The starting design is an antibody Fv that sits against helices and a neighboring loop of a DUF2202 domain-containing protein from Gammaproteobacteria. All structures and binding outcomes here are computational estimates, and none has been measured.

Target sequence: MLVTGVPECCEVAWRAWHMDALYVGAFIEEVDMHDIEVAIDITSHEDIISVYEELLKGSRNHLRSFVSKIEAEGVVYKAQYLTQEEVDAIVDTSMERGSI

Starting Fv: VH: QVQLVQSGAEVKKPGASVKVSCKASGYTFTDYLMHWVRQAPGQGLEWMGYINPEDGETNYHQNFKDRVTMTRDTSISTAYMELSRLRSDDTAVYYCARDLHPSRVPTGLDPWGQGTTVTVSS VL: DIVMSQSPSSLSASVGDRVTITCKSSQSLRSFVSGLNRFAWYQQKPGKSPKLLIYWADKLDSGVPDRFSGSGSGTDFTLTISSLQPEDFATYYCQQSRRGLTFGQGTKLEIK

Structure prediction before any mutation:
Amino acid sequence: MLVTGVPECCEVAWRAWHMDALYVGAFIEEVDMHDIEVAIDITSHEDIISVYEELLKGSRNHLRSFVSKIEAEGVVYKAQYLTQEEVDAIVDTSMERGSI
Amino acid sequence: QVQLVQSGAEVKKPGASVKVSCKASGYTFTDYLMHWVRQAPGQGLEWMGYINPEDGETNYHQNFKDRVTMTRDTSISTAYMELSRLRSDDTAVYYCARDLHPSRVPTGLDPWGQGTTVTVSS
Amino acid sequence: DIVMSQSPSSLSASVGDRVTITCKSSQSLRSFVSGLNRFAWYQQKPGKSPKLLIYWADKLDSGVPDRFSGSGSGTDFTLTISSLQPEDFATYYCQQSRRGLTFGQGTKLEIK
Repeated sequence: MLVTGVPECCEVAWRAWHMDALYVGAFIEEVDMHDIEVAIDITSHEDIISVYEELLKGSRNHLRSFVSKIEAEGVVYKAQYLTQEEVDAIVDTSMERGSI
Repeated sequence: QVQLVQSGAEVKKPGASVKVSCKASGYTFTDYLMHWVRQAPGQGLEWMGYINPEDGETNYHQNFKDRVTMTRDTSISTAYMELSRLRSDDTAVYYCARDLHPSRVPTGLDPWGQGTTVTVSS
Repeated sequence: DIVMSQSPSSLSASVGDRVTITCKSSQSLRSFVSGLNRFAWYQQKPGKSPKLLIYWADKLDSGVPDRFSGSGSGTDFTLTISSLQPEDFATYYCQQSRRGLTFGQGTKLEIK
């Protein structure tokens, strides 16, 4: 027998978990991009740097997606690890296409 | 008003250690990296490292990493820099300086403490 | 370390003059993450702490007069003072924050 209606408290809880997951995703991308840049700075090998640049492109696109979804809820995303200027410089530009 | 107030001048002999304090006020101490920079008489600025006051993690310049220890006490919003095995060429003004943004990525230093003169002489 | 080289080491100028100071880094300071330049300018007067003027190469810090401006990208950066005032005679330092922090050797701006 089906239970009638999902309580409104459960719907609020689902939305809160969704927002928390988006914030965690955005935080991870901010940290990962910083760590990749540090890794670039300690290598001189161009092939490795090229791989890291592709990873950065992917991470920038992930951040754009997370921030877009967060801001669709009517809030302004505040940077969690990078500076706000760095986050804004990333999220104010369009998705980047992959290279061959 | 954001302020960094440092401990007073120190006179030390070669081989001793010095510990300089930097008390922060007017902002959330744990949100901003704290840097230490020194300036020898008539010379330029030399970055020594930073501490993240939230977790106590440090990043030292390689020239100092064997002799410098940076710590903090979050209960009194105070950062510390200790330099051991002092030499005469460690004579300088030592500054604490806050990172500009509440982030884990260094940008620029604002504000600065007033400086602490450390003189190392035999 | 990333080496920061300022030019000139010193210069003399008069109140009202337009002054430029340059700084070159041994490596690009442009972030692979954001495209922003990890570069700042400071002013220091004798017996005083340094004061931040400009960060991200061209962003004026709060309370800094708009006669100060920064420009440049990658390895070449310029500080411009459009009309010198008496309080602008000081030593100026550039700084990179791409890999640790490194300061330039300074440029002393003196009264002519």

Numbering is sequential along each chain and follows no antibody scheme. The site is acidic, with target E37, D41, E85 and E86 lying among hydrophobic residues. CDR-L1 stretches across it, from light F32 at target I40 to light L36 at target A89. CDR-L2 meets target T83, E85 and E86, CDR-L3 brings arginines to target E37 and D41, and CDR-H3 lies along the target loop from Y81 to T83. Each variant is compared with its parent, the best design so far.

## Variant 1: light S34F

With light S34F, predicted affinity falls. The serine touches only target E86, while the phenylalanine also reaches target M33, E37, L82 and I90. New contacts appear elsewhere too, but heavy H101 lets go of target E85 and heavy S103 leaves target T83. The ring may be making room for itself at the expense of CDR-H3.

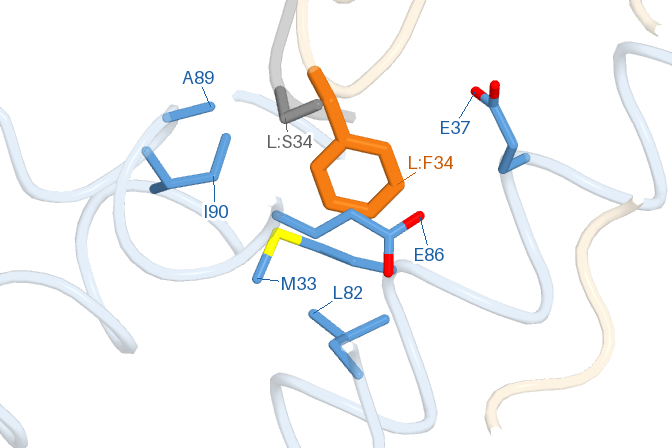
Light S34F near target M33, E37, L82, E86 and I90, with the old side chain in gray, the new one in orange and target residues in blue. Throughout, dashed lines are the polar contacts of just the one model drawn; a bond that most other predictions lack is treated as absent in the text.

## Variant 2: heavy H101W/light R30Y

Predicted affinity drops sharply for heavy H101W/light R30Y. In the parent, heavy H101 rests against target T83 and hydrogen-bonds to target E85, while light R30 only grazes target E37. The variant cannot be placed reliably. Tryptophan may be too bulky for the histidine's spot, but either mutation could be responsible.

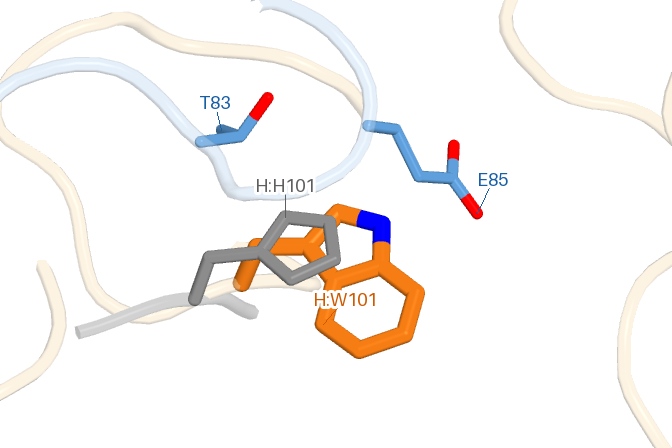
Heavy H101W beside target T83 and E85.

## Variant 3: light L36R

Light L36R causes a large decrease in predicted affinity. The leucine lies against target E85, E86 and A89, and the arginine variant has no dependable binding geometry. Despite the nearby acids, this spot probably suits a compact hydrophobic group that can cover the alanine and the glutamates' carbon stems.

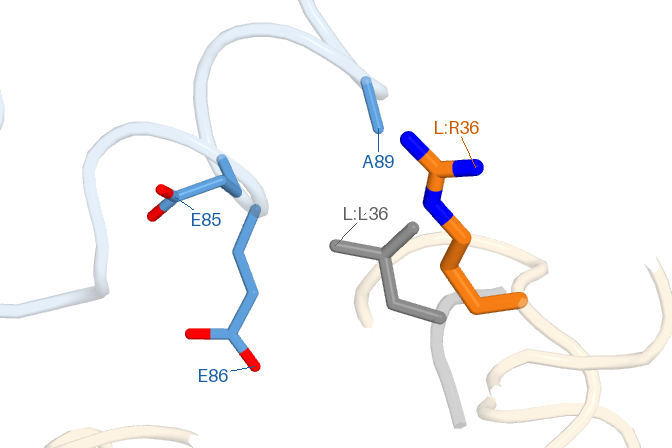
Light L36R with target E85, E86 and A89.

## Variant 4: light S34I/R38Y

For light S34I/R38Y, predicted affinity falls steeply. Light R38 forms salt bridges with target E37 and E86 in the parent, which tyrosine cannot do, and isoleucine adds branched bulk where light S34 meets target E86. Both are plausible costs, but the modelled complex is too uncertain to tell them apart.

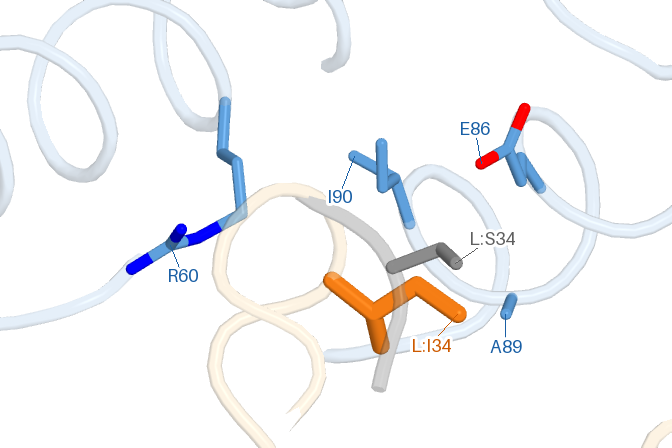
Light S34I among target R60, E86, A89 and I90.

## Variant 5: light S31N/Y55N

Light S31N/Y55N decreases predicted affinity. Light N31 keeps the serine's hydrogen bond to target E37 and adds one to target E86, but light N55 loses the tyrosine's bond to target E85. Heavy R104 also loses its backbone bond to target Y81, and heavy V105 leaves target Y81 and L82. These losses seem to outweigh the gain, though neither mutation is tested alone.

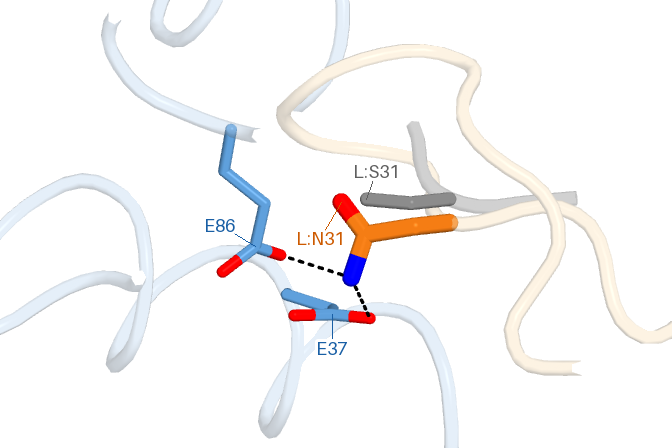
Light S31N next to target E37 and E86.

## Variant 6: light S34G/R38G

Predicted affinity is far lower with light S34G/R38G. The glycines remove the serine side chain beside target E86 and the arginine's salt bridges to target E37 and E86, and no trustworthy pose emerges. Lost charge pairing and a floppier CDR-L1 could both contribute.

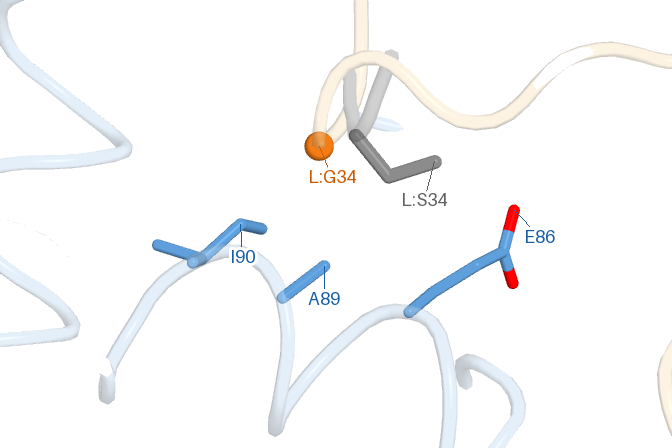
Light S34G near target E86, A89 and I90.

## Variant 7: heavy R104K

Heavy R104K leaves predicted affinity about level, so the parent stays. Both residues lean on target Y81 and form a backbone-to-backbone hydrogen bond with it. That bond does not use the arginine's guanidinium group, which likely explains the tolerance.

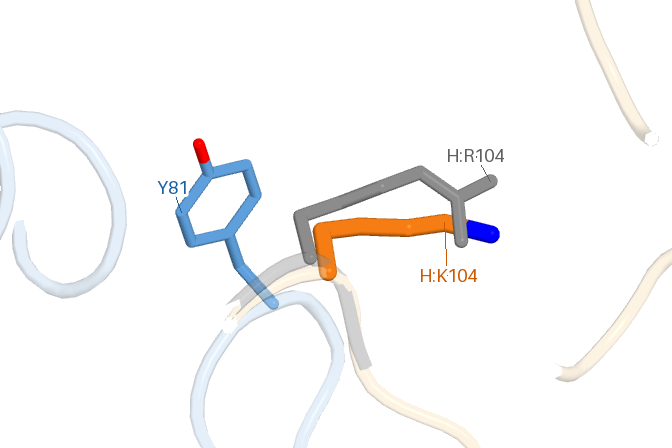
Heavy R104K beside target Y81.

## Variant 8: light F32N/S34D

Light F32N/S34D sends predicted affinity down sharply. The parent's light F32 sets its ring against target I40 and E53, while its backbone hydrogen-bonds to target E37 and R60. Asparagine gives up that hydrophobic surface, and light D34 would put a negative charge beside target E86. With no reliable structure for the variant, both explanations remain inferences.

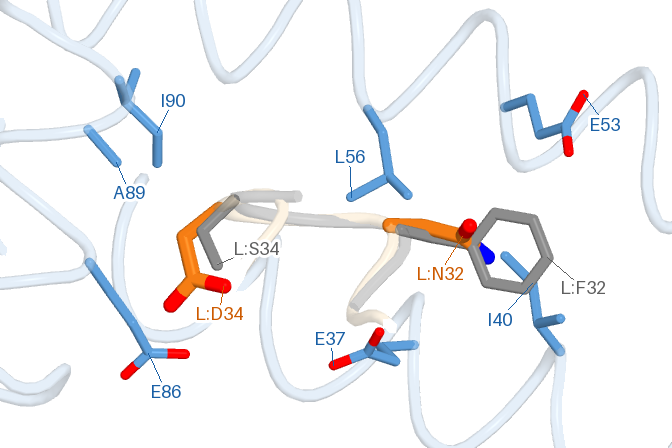
Light F32N/S34D laid onto the parent's pose, with target E37, I40, E53, L56, E86, A89 and I90.

## Variant 9: heavy V105R/light F32Y

With heavy V105R/light F32Y, predicted affinity rises, and this becomes the parent. Heavy V105 touches target Y81 and L82, whereas the arginine reaches target H34 and forms salt bridges with target E37 and D41. Light Y32 preserves the phenylalanine's contacts and adds target I49, although heavy H101 loses target E85. Better charge pairing and broader aromatic packing may both help, and the pair does not separate them.

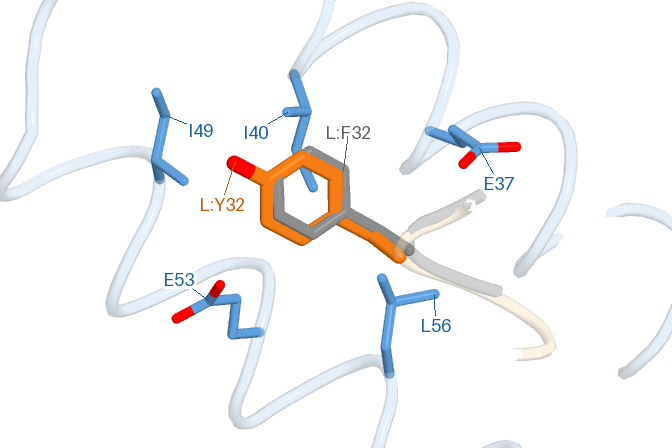
Light F32Y among target E37, I40, I49, E53 and L56.

## Variant 10: heavy P102Y/R105K

Predicted affinity hardly moves for heavy P102Y/R105K, and neither mutation is kept. Heavy Y102 settles against target Y81, which the proline only brushes. Heavy K105 retains the salt bridge to target D41 and adds contact with target V38, but loses the bridge to target E37. The mutations may each be neutral, or they may cancel.

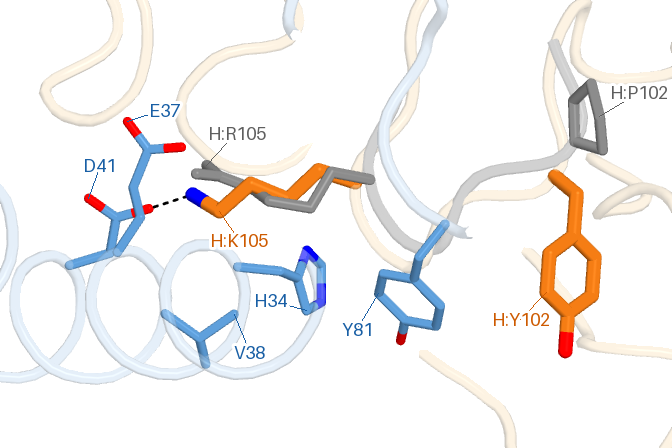
Heavy P102Y/R105K with target H34, E37, V38, D41 and Y81.

## Variant 11: heavy R104P

Heavy R104P increases predicted affinity and is carried forward. In this parent the arginine touches target H34 and Y81 and hydrogen-bonds to the latter, while proline simply rests against target Y81. The gains come elsewhere: heavy S103 bonds to the backbone of target Y81, heavy H101 regains its bond to target E85, and light K59 forms a salt bridge with that same glutamate. Proline restricts the backbone, so it may hold CDR-H3 in a shape that serves its neighbors.

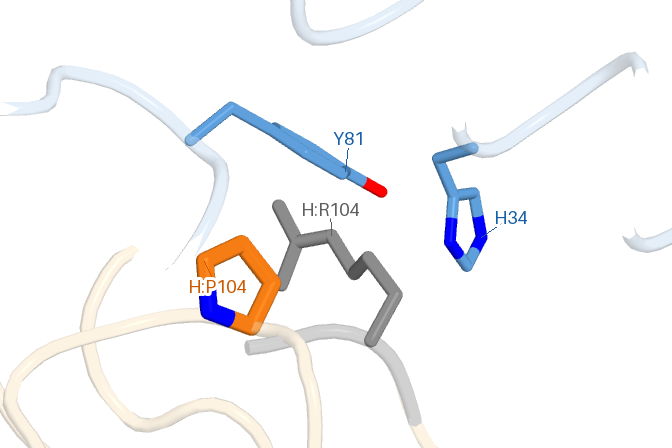
Heavy R104P near target H34 and Y81.

## Variant 12: light S34R

A large fall in predicted affinity follows light S34R. The serine sits against target E86, with which arginine could in principle pair, yet the variant finds no convincing placement. Together with the phenylalanine result, this suggests that space matters more here than complementary charge.

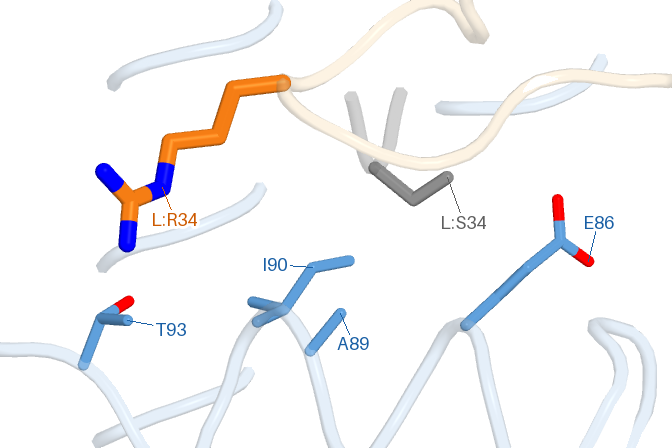
Light S34R laid onto the parent's pose, beside target E86, A89, I90 and T93.

## Variant 13: light S31H

Light S31H greatly decreases predicted affinity. The serine hydrogen-bonds to target E37, and the histidine's contacts cannot be assigned with confidence. An imidazole ring may be unable to reproduce that bond in the space a small hydroxyl occupies.

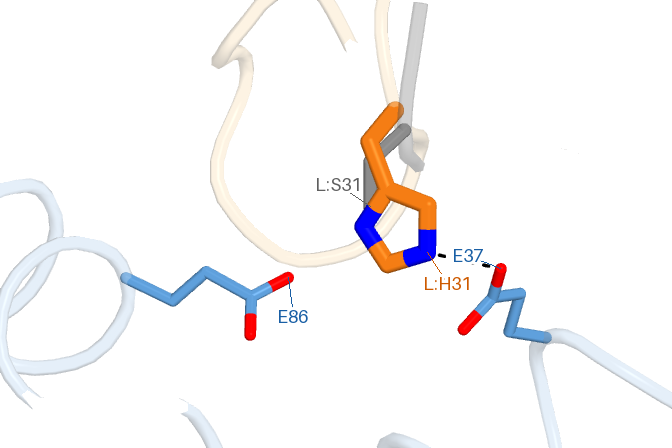
Light S31H with target E37 and E86.

## Variant 14: light W56L/R99S

Predicted affinity falls a long way with light W56L/R99S. In the parent, light W56 covers target T83, E85 and E86 and hydrogen-bonds to target E85, while light R99 lies against target D41. The variant sheds both an aromatic hydrogen-bond donor and a positive charge near an acid. Its pose is uncertain, and the cost cannot be pinned on either loss.

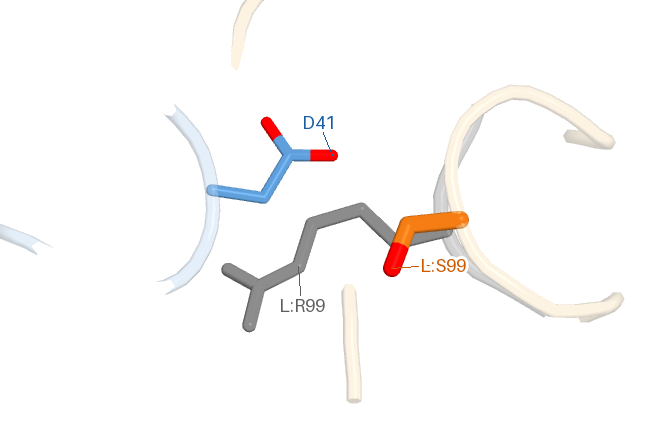
Light R99S laid onto the parent's pose, next to target D41.

## Variant 15: light V33M

With light V33M, predicted affinity decreases. Methionine keeps the valine's contacts with target M33, E37 and L82, reaches target E86, and adds backbone bonds to target E37 and R60. There are gains elsewhere as well, but target E85 loses its hydrogen bond from light W56 and its salt bridge with light K59, and heavy R105 leaves target Y81. The longer side chain may improve its own fit while unsettling the rest.

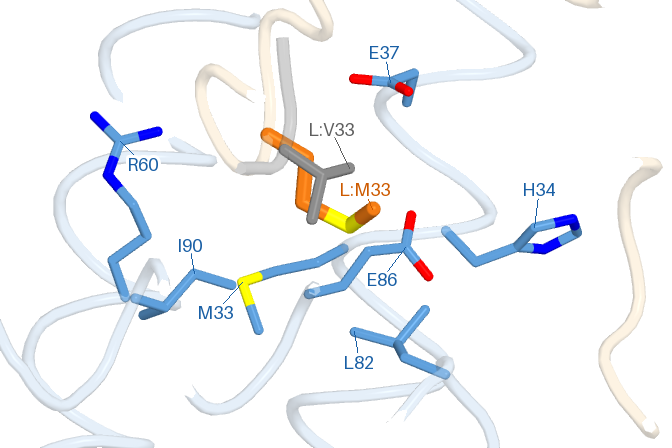
Light V33M among target M33, E37, R60, L82 and E86.

## Variant 16: light L36Q

Light L36Q lowers predicted affinity. Leucine contacts target E86 and A89, whereas glutamine keeps only the former, and both heavy H101 and light W56 lose their hydrogen bonds to target E85. As with arginine, a polar side chain seems a poor substitute for the leucine's hydrophobic packing.

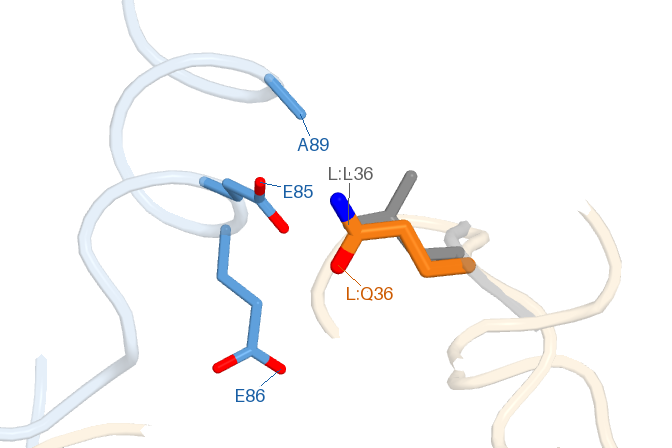
Light L36Q near target E85, E86 and A89.

## Variant 17: light W56Y

Predicted affinity rises with light W56Y, and the mutation is kept. Tryptophan spans target T83, E85 and E86 and bonds to target E85. Tyrosine stays against that glutamate but hydrogen-bonds to target T83, and the salt bridge from light K59 to target E85 disappears. The smaller ring and its hydroxyl may fit the loop better, though the contacts alone do not explain the gain.

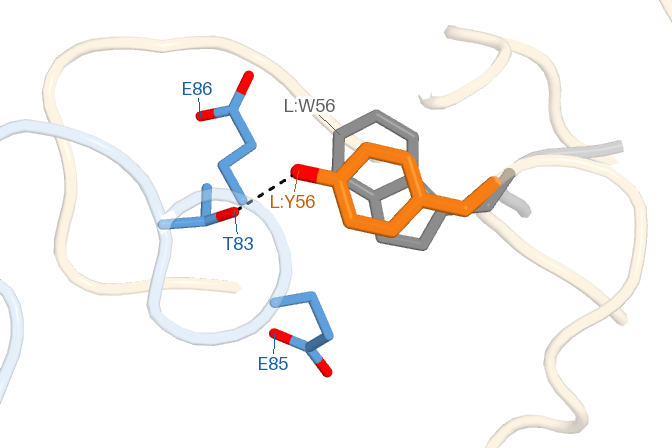
Light W56Y beside target T83, E85 and E86.

## The best design and what the target favors

The best design is variant 17, which carries heavy R104P/V105R and light F32Y/W56Y. Its predicted affinity is far above that of the start, and its interface is modelled with confidence.

Final Fv: VH: QVQLVQSGAEVKKPGASVKVSCKASGYTFTDYLMHWVRQAPGQGLEWMGYINPEDGETNYHQNFKDRVTMTRDTSISTAYMELSRLRSDDTAVYYCARDLHPSPRPTGLDPWGQGTTVTVSS VL: DIVMSQSPSSLSASVGDRVTITCKSSQSLRSYVSGLNRFAWYQQKPGKSPKLLIYYADKLDSGVPDRFSGSGSGTDFTLTISSLQPEDFATYYCQQSRRGLTFGQGTKLEIK

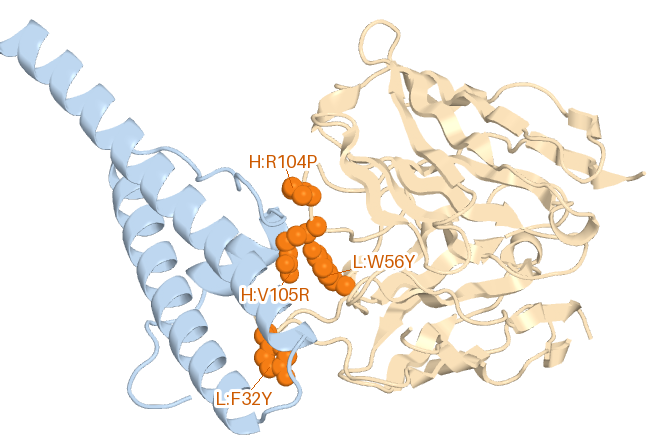
The whole final complex, with the target in pale blue, the binder in pale orange and the side chains that differ from the start as orange spheres.

The predictions favor positive charge at particular places on this acidic site. In the final complex, heavy R105 bridges target E37 and E86, light R98 bridges target E37 and D41, and light R99 lies against target D41. Light R38 is no longer among the main contacts, but both variants that replace it, each alongside a light S34 mutation, lose much predicted affinity.

In CDR-L1 they favor a close fit: a small hydrogen-bonding residue at light 31 for target E37, an aromatic at light 32 against target I40, I49 and E53, compact valine at light 33, small serine at light 34, and hydrophobic leucine at light 36 over target A89. Around the target loop, they favor proline at heavy 104 against target Y81, tyrosine at light 56 bonding to target T83, and heavy H101 and light Y55 bonding to target E85.

The predictions argue against extra bulk at light 31, 33 or 34, polar residues at light 36, and adding arginine merely because a glutamate is close. A mutation that gains contacts locally can still lower predicted affinity, so check what happens to the hold on target Y81 through E85.